Q: A tyrosine sits among arginines and lysines at this site on the target, an HTH hxlR-type domain-containing protein from Bacillota.

The target sequence: MPVQLNDCPVELVISIIGGRWKIPIYRYLYKNMEPARYSELLRHLPSISKKILTEQLRELEADGIIERKIYLETPPKVEYSLTSRGRSMIVFLNGMSEWGERYIYSEKK

The starting minibinder: MSIREQLEENEDELNSVITEFNMKYAELAALRAKAAAEGESPKDRARREELEEDLKQYKVSIAYWRRERKRLKAALAAQ

The two are predicted to dock like this:
Amino acid sequence: MPVQLNDCPVELVISIIGGRWKIPIYRYLYKNMEPARYSELLRHLPSISKKILTEQLRELEADGIIERKIYLETPPKVEYSLTSRGRSMIVFLNGMSEWGERYIYSEKK
Amino acid sequence: MSIREQLEENEDELNSVITEFNMKYAELAALRAKAAAEGESPKDRARREELEEDLKQYKVSIAYWRRERKRLKAALAAQ
Repeated sequence: MPVQLNDCPVELVISIIGGRWKIPIYRYLYKNMEPARYSELLRHLPSISKKILTEQLRELEADGIIERKIYLETPPKVEYSLTSRGRSMIVFLNGMSEWGERYIYSEKK
Repeated sequence: MSIREQLEENEDELNSVITEFNMKYAELAALRAKAAAEGESPKDRARREELEEDLKQYKVSIAYWRRERKRLKAALAAQ
């Protein structure tokens, strides 16, 4: 039987984090270590449009990588942060970053 | 950050919260219609109650950002 591309676990992960903006959003939330508001994300991701940011955040939430919460502290504000599932991706993302630095950036002399 | 830049960020926050409020409101309306038509499952009841609580909190957040917008506009006019 032919192998369907969507059966590959790596390709499924790529479908979750792929595209121009999901990795930058992830890295900001990971590095920041604190929940971030929508306007903060918009300001720190230069050139992203509001429409795209909204769509990317919804997709990441739907895939369980980030959570959108309204915090009970006063005043209540809607903030975004990584879930436990989202945080667990750092292991392979660090590996991808190290590979890129070693074999892509270092080869440009 | 300038008052104009603070207003821009305030508007972005307010619009984002209103958009989420409207989406949750629509989902709640759909759940209520389903319950009226076919009865409410325990799963749907849990979701409905969650949405009702979320909407209360989103209303408070919307009111906060509207109040901040008013304050910032007054500060801008005073410059």

How do they meet?

A: All structures and binding effects here are predicted, not measured. The binder's first helix lies against that tyrosine, Tyr38, and its basic neighbours. Its second helix covers the target's strands and loop from Ile70 to Val78. Each step makes substitutions in the parent sequence, the best binder so far.

Q: With glutamine 57 to methionine and valine 60 to arginine, in the second helix, is the variant a poorer binder than the start?

A: No, it is predicted to be better, and both substitutions carry forward. Met57 rests on the target's Ile70 and Leu72 as glutamine does, and probably suits those hydrophobic residues better. Arg60 only grazes the target's Pro76, which valine lies against. Neither substitution is tested alone.

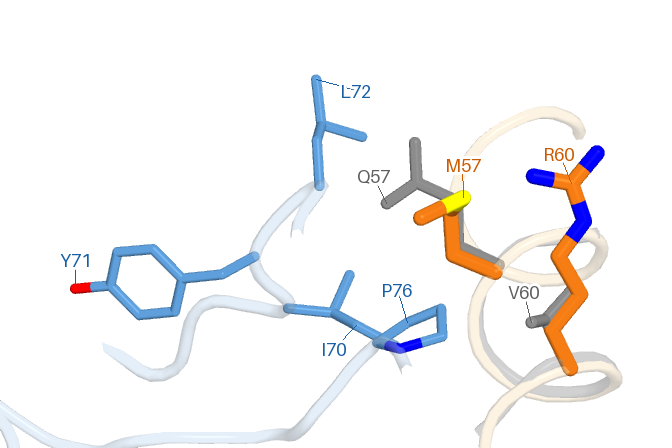
Glutamine 57 to methionine and valine 60 to arginine, with old side chains gray, new ones orange, and target Ile70, Leu72 and Pro76 blue. The close-ups each come from a single predicted structure, whose polar contacts are dashed; the text follows the consensus of the predictions, so the two can differ.

Q: Would asparagine 15 to phenylalanine, threonine 19 to aspartate and serine 61 to methionine be expected to raise or lower binding?

A: Raise it, most likely, and this becomes the parent sequence. In the first helix, Phe15 reaches target Lys50, Lys51 and Thr54, where asparagine has no steady contact. Threonine only brushes target Arg58, whereas Asp19 forms salt bridges with Lys51 and Arg58 and a hydrogen bond to Thr54. Met61 trades serine's hydrogen bond to the target's Pro76 backbone for packing across Ile70, Leu72, Pro76 and Val78. Any of the three may contribute.

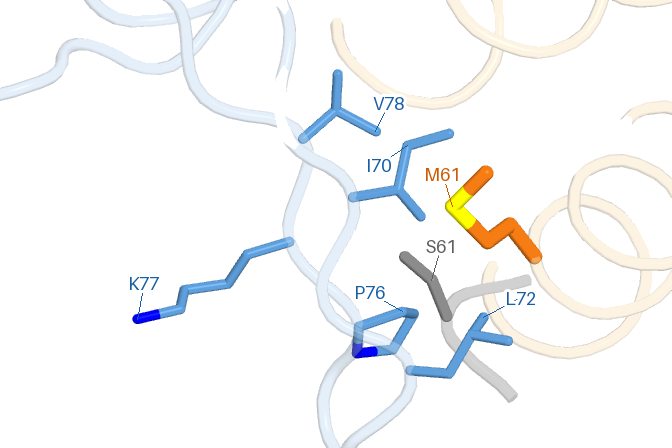
Serine 61 to methionine beside target Ile70, Leu72, Pro76 and Val78.

Q: Can glutamate 13 to aspartate with methionine 61 to valine out-bind the parent sequence?

A: No, it ties in the predictions and is not kept. The shorter acid in the first helix preserves the salt bridge to target Arg37 and the hydrogen bonds to Ser39. Val61 retains only target Val78, with no evident net cost in this pairing.

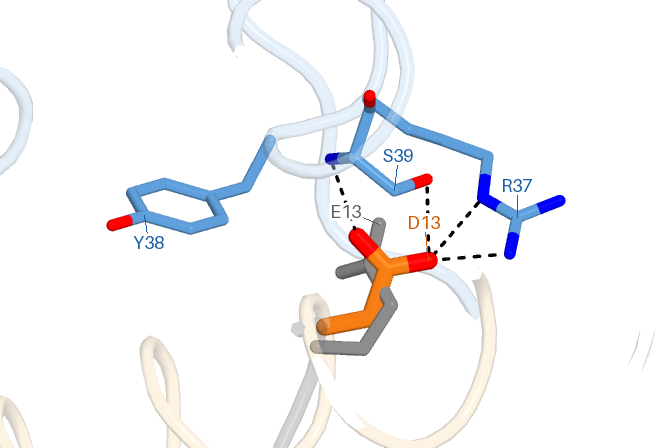
Glutamate 13 to aspartate beside target Arg37, Tyr38 and Ser39.

Q: Does glutamate 20 to phenylalanine, in the first helix, make a poorer binder?

A: Yes, a poorer one as modelled. The ring lies against target Arg58 and Arg68 but cannot replace glutamate's salt bridges to them, which suggests that charge matters here.

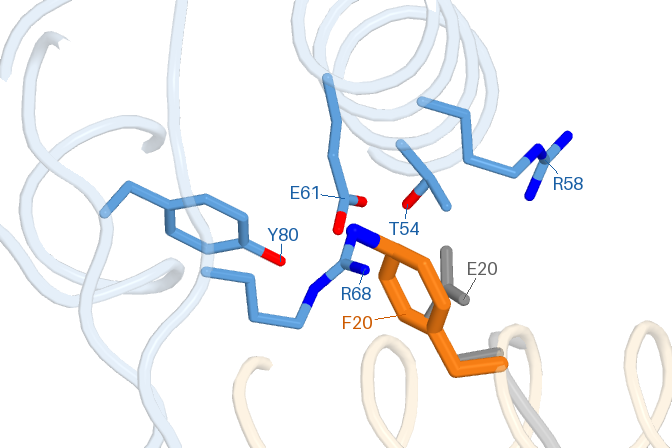
Glutamate 20 to phenylalanine beside target Arg58 and Arg68.

Q: Would glutamate 13 to tyrosine with methionine 57 to lysine raise or lower binding?

A: Lower it greatly, the prediction says, and the binder sits differently. Position 13 leaves target Arg37 and Ser39 for Ile70, Pro76 and Val78, while Lys57 keeps target Leu72 but loses Ile70. Losing glutamate's polar contacts may be what lets the binder move.

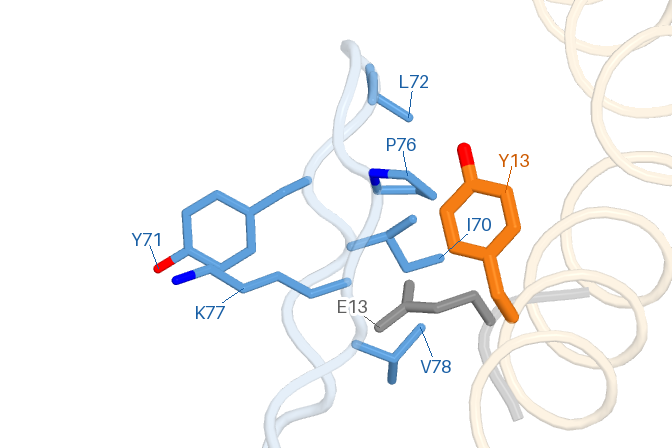
Glutamate 13 to tyrosine near target Ile70, Pro76 and Val78, with the old binder laid onto the new pose.

Q: Can valine 17 to tyrosine with tyrosine 25 to lysine, both in the first helix, out-bind the parent sequence?

A: Yes, it is predicted to, and both are kept. Tyr17 settles against target Val78, which valine hardly reaches, so the larger side chain may fill a gap. Position 25 has no steady target contact either way, though a contribution cannot be excluded.

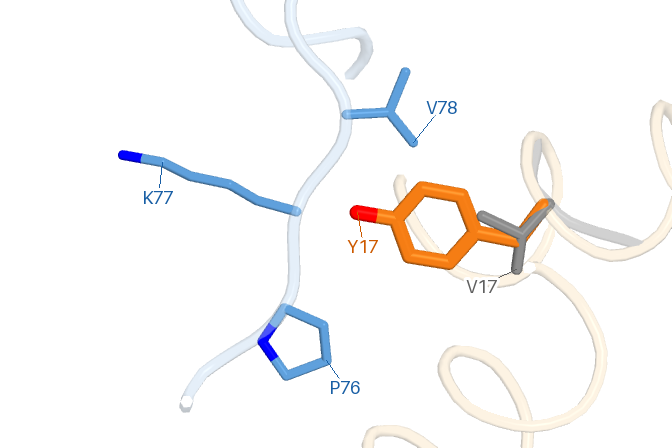
Valine 17 to tyrosine beside target Pro76, Lys77 and Val78.

Q: Is the variant with glutamate 13 to histidine and methionine 61 to alanine a poorer binder?

A: Yes, far poorer by prediction, with no reliable placement on the target. Plausibly, histidine cannot reproduce glutamate's hold on target Arg37, Tyr38 and Ser39, and alanine is too small to span Ile70, Pro76 and Val78.

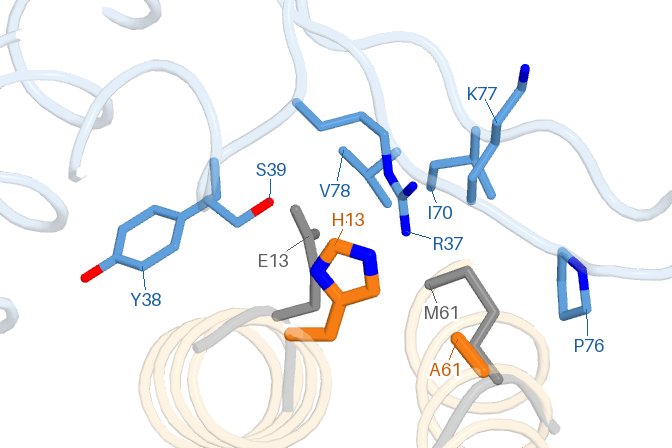
Glutamate 13 to histidine and methionine 61 to alanine, laid onto the earlier pose near target Arg37, Ser39 and Val78.

Q: Would glutamate in place of phenylalanine 15 be expected to raise or lower binding?

A: Lower it, most likely. Glu15 gains a salt bridge to target Lys50 but gives up the ring's packing on Lys50 and Lys51. The bridges from binder Glu13 to target Arg37 and binder Asp19 to target Arg58 also disappear. Lysine has a long hydrocarbon stem, and covering it seems more useful here than pairing its charge.

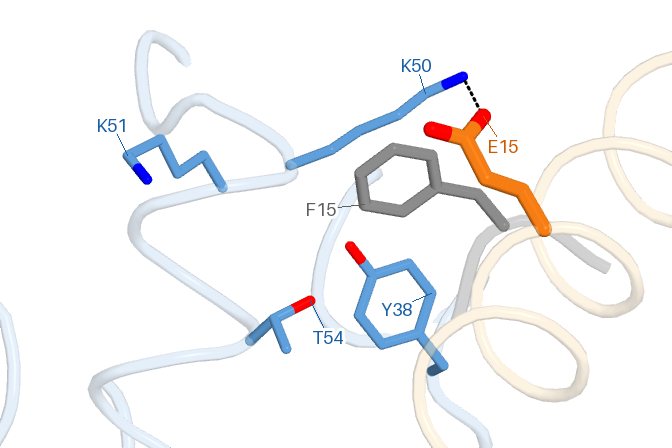
Phenylalanine 15 to glutamate beside target Lys50, Lys51 and Thr54.

Q: Can phenylalanine 15 to valine with glutamate 20 to lysine out-bind the parent sequence?

A: No, it is predicted to fall far short, and its position on the target is uncertain. Lys20 would put a positive charge where glutamate pairs with target Arg58 and Arg68, and valine probably covers the target's lysines less well than the ring.

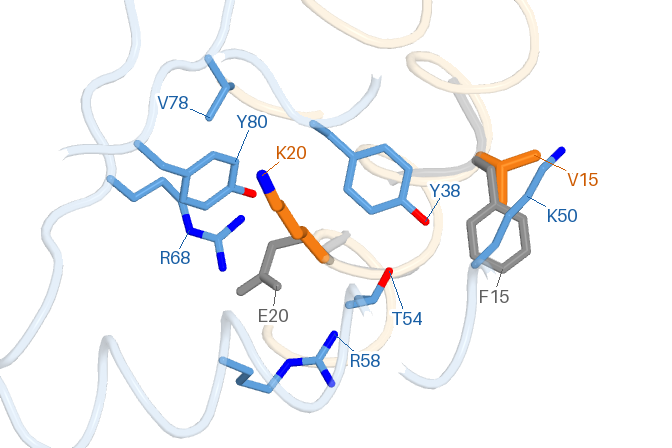
Phenylalanine 15 to valine and glutamate 20 to lysine, laid onto the earlier pose near target Lys50, Arg58 and Arg68.

Q: Does aspartate 12 to tyrosine, in the first helix, make a poorer binder?

A: Yes, a much poorer one as computed, and no dependable complex emerges. Asp12 nestles against target Tyr38, Ser39 and Leu42 and pairs with Lys50. A bulky neutral ring forfeits that salt bridge and may not fit.

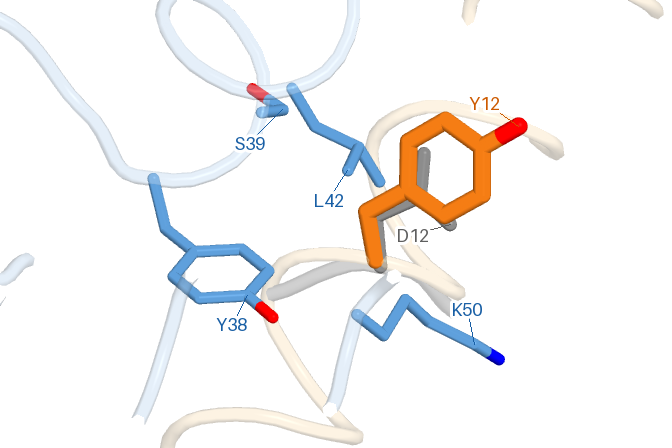
Aspartate 12 to tyrosine beside target Tyr38, Ser39, Leu42 and Lys50.

Q: Would glutamate 13 to phenylalanine, phenylalanine 15 to isoleucine and tryptophan 65 to phenylalanine raise or lower binding?

A: They are expected to lower it sharply, and the new contacts cannot be trusted. The step removes the acid facing target Arg37, the ring on Lys50 and Lys51, and the second-helix tryptophan that hydrogen-bonds to the target's Pro76 backbone. Their separate costs are unknown.

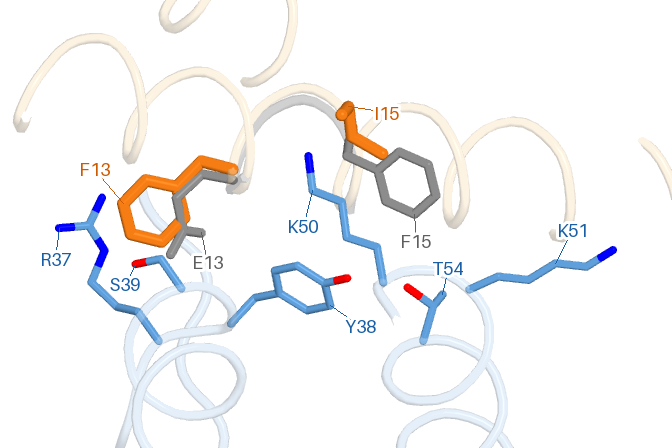
Glutamate 13 to phenylalanine and phenylalanine 15 to isoleucine, laid onto the earlier pose near target Arg37 and Lys50.

Q: Can serine 16 to alanine with aspartate 19 to proline out-bind the parent sequence?

A: No, its modelled binding falls far short. Ala16 touches target Tyr38 as serine does, but Pro19 loses aspartate's salt bridge to target Arg58 and its contact with Thr54. Proline lacks a backbone amide hydrogen, so it may also disturb the first helix.

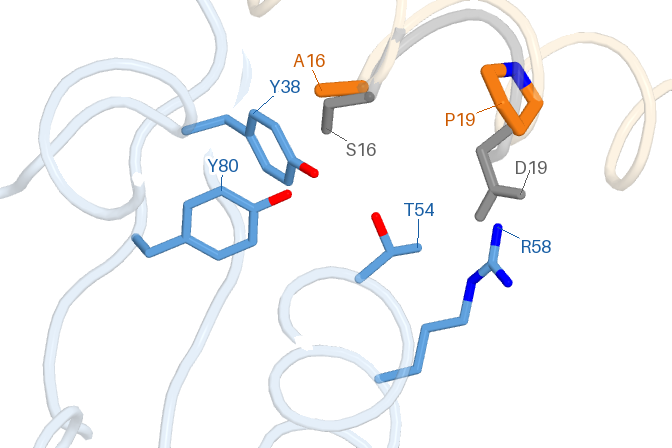
Serine 16 to alanine and aspartate 19 to proline beside target Tyr38, Thr54 and Arg58.

Q: Is the phenylalanine 15 to serine variant a poorer binder?

A: Yes, it is predicted to be. Serine just skims target Lys50, and the salt bridges from binder Glu13 and Asp19 to the target's arginines vanish, as with Glu15. Both results point to the value of a large nonpolar surface here.

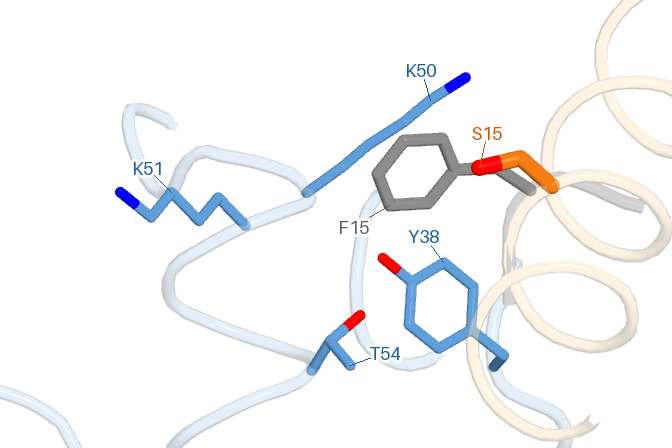
Phenylalanine 15 to serine beside target Lys50, Lys51 and Thr54.

Q: Would glutamate 13 to tyrosine, methionine 57 to lysine and arginine 60 to lysine be expected to raise or lower binding?

A: Lower it, most likely by a wide margin, with no credible bound arrangement. Arg60 has only a glancing contact with target Leu72, so suspicion falls on the other two substitutions, which already fare badly together.

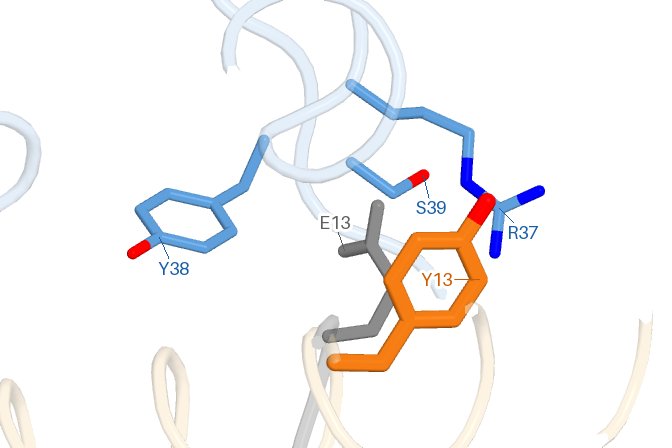
Glutamate 13 to tyrosine, laid onto the earlier pose near target Arg37, Tyr38 and Ser39.

Q: Can aspartate 54 to leucine, in the second helix, out-bind the parent sequence?

A: Yes, by prediction it can, and it is kept. Aspartate has no steady target contact, while leucine lightly brushes target Ile70. A nonpolar residue may suit the edge of that hydrophobic patch, but so faint a contact does not fully explain the gain.

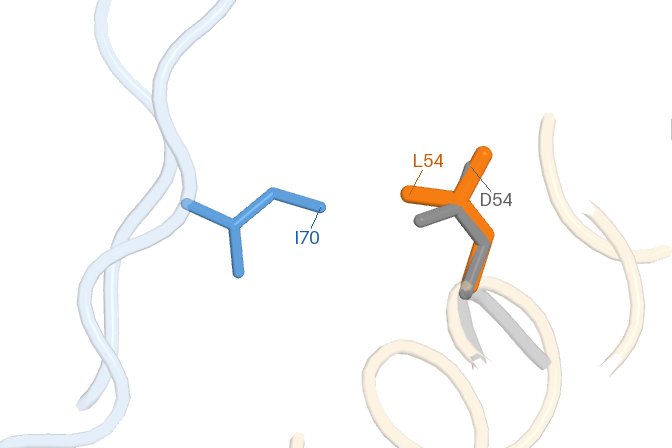
Aspartate 54 to leucine beside target Ile70.

Q: Does tyrosine 17 to aspartate with methionine 61 to alanine make a poorer binder?

A: Yes, poorer as modelled. Asp17 scarcely reaches target Val78, where tyrosine rests, and Ala61 keeps target Pro76 but loses Ile70, Leu72 and Val78. Thinner hydrophobic packing from either or both is the likely cause.

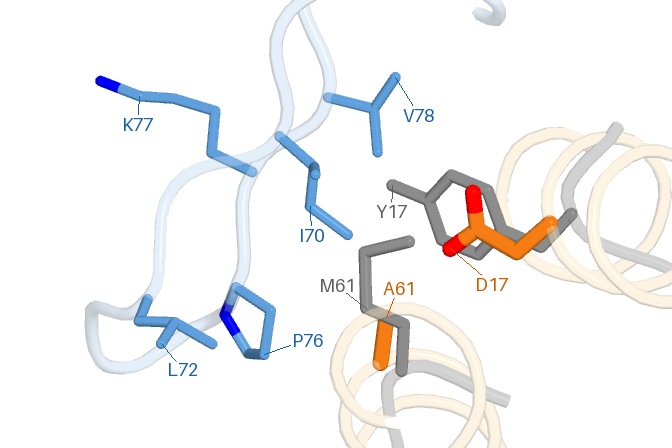
Tyrosine 17 to aspartate and methionine 61 to alanine beside target Ile70, Pro76 and Val78.

Q: Which design is best overall?

A: The one from the aspartate 54 to leucine step, predicted to bind far better than the start. It also carries Phe15, Tyr17, Asp19, Lys25, Met57, Arg60 and Met61.

Its sequence: MSIREQLEENEDELFSYIDEFNMKKAELAALRAKAAAEGESPKDRARREELEELLKMYKRMIAYWRRERKRLKAALAAQ

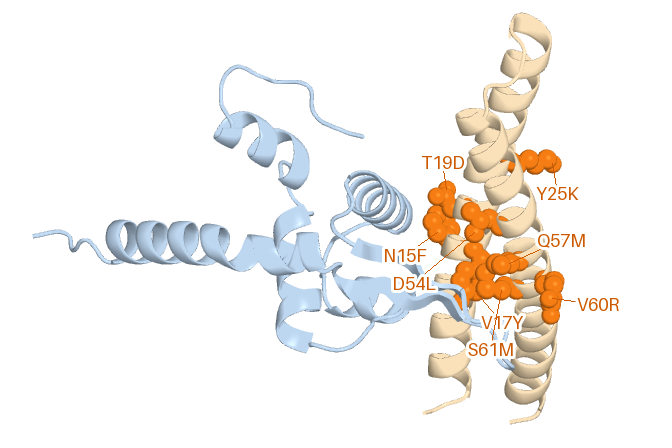
The whole final complex, with the target pale blue, the binder pale orange and side chains that differ from the start as orange spheres.

Q: What does this target want from a binder?

A: The predictions favor acids along the first helix: Asp12 facing target Lys50, glutamate or perhaps aspartate at 13 facing target Arg37 and Ser39, and Asp19 and Glu20 facing target Lys51, Arg58 and Arg68. Between them, they favor aromatic rings at 15, over the target's lysines, and probably at 17, on target Val78.

In the second helix, they favor nonpolar side chains at 54, 57 and 61 around the target's Ile70 patch, with binder Tyr64 and Trp65 lying on the target's loop prolines, although only Leu54 is tested alone. They disfavor rings in place of the acids at 12, 13 and 20, serine or glutamate at 15, and combinations that bring proline to 19, lysine to 20 or 57, or alanine to 61.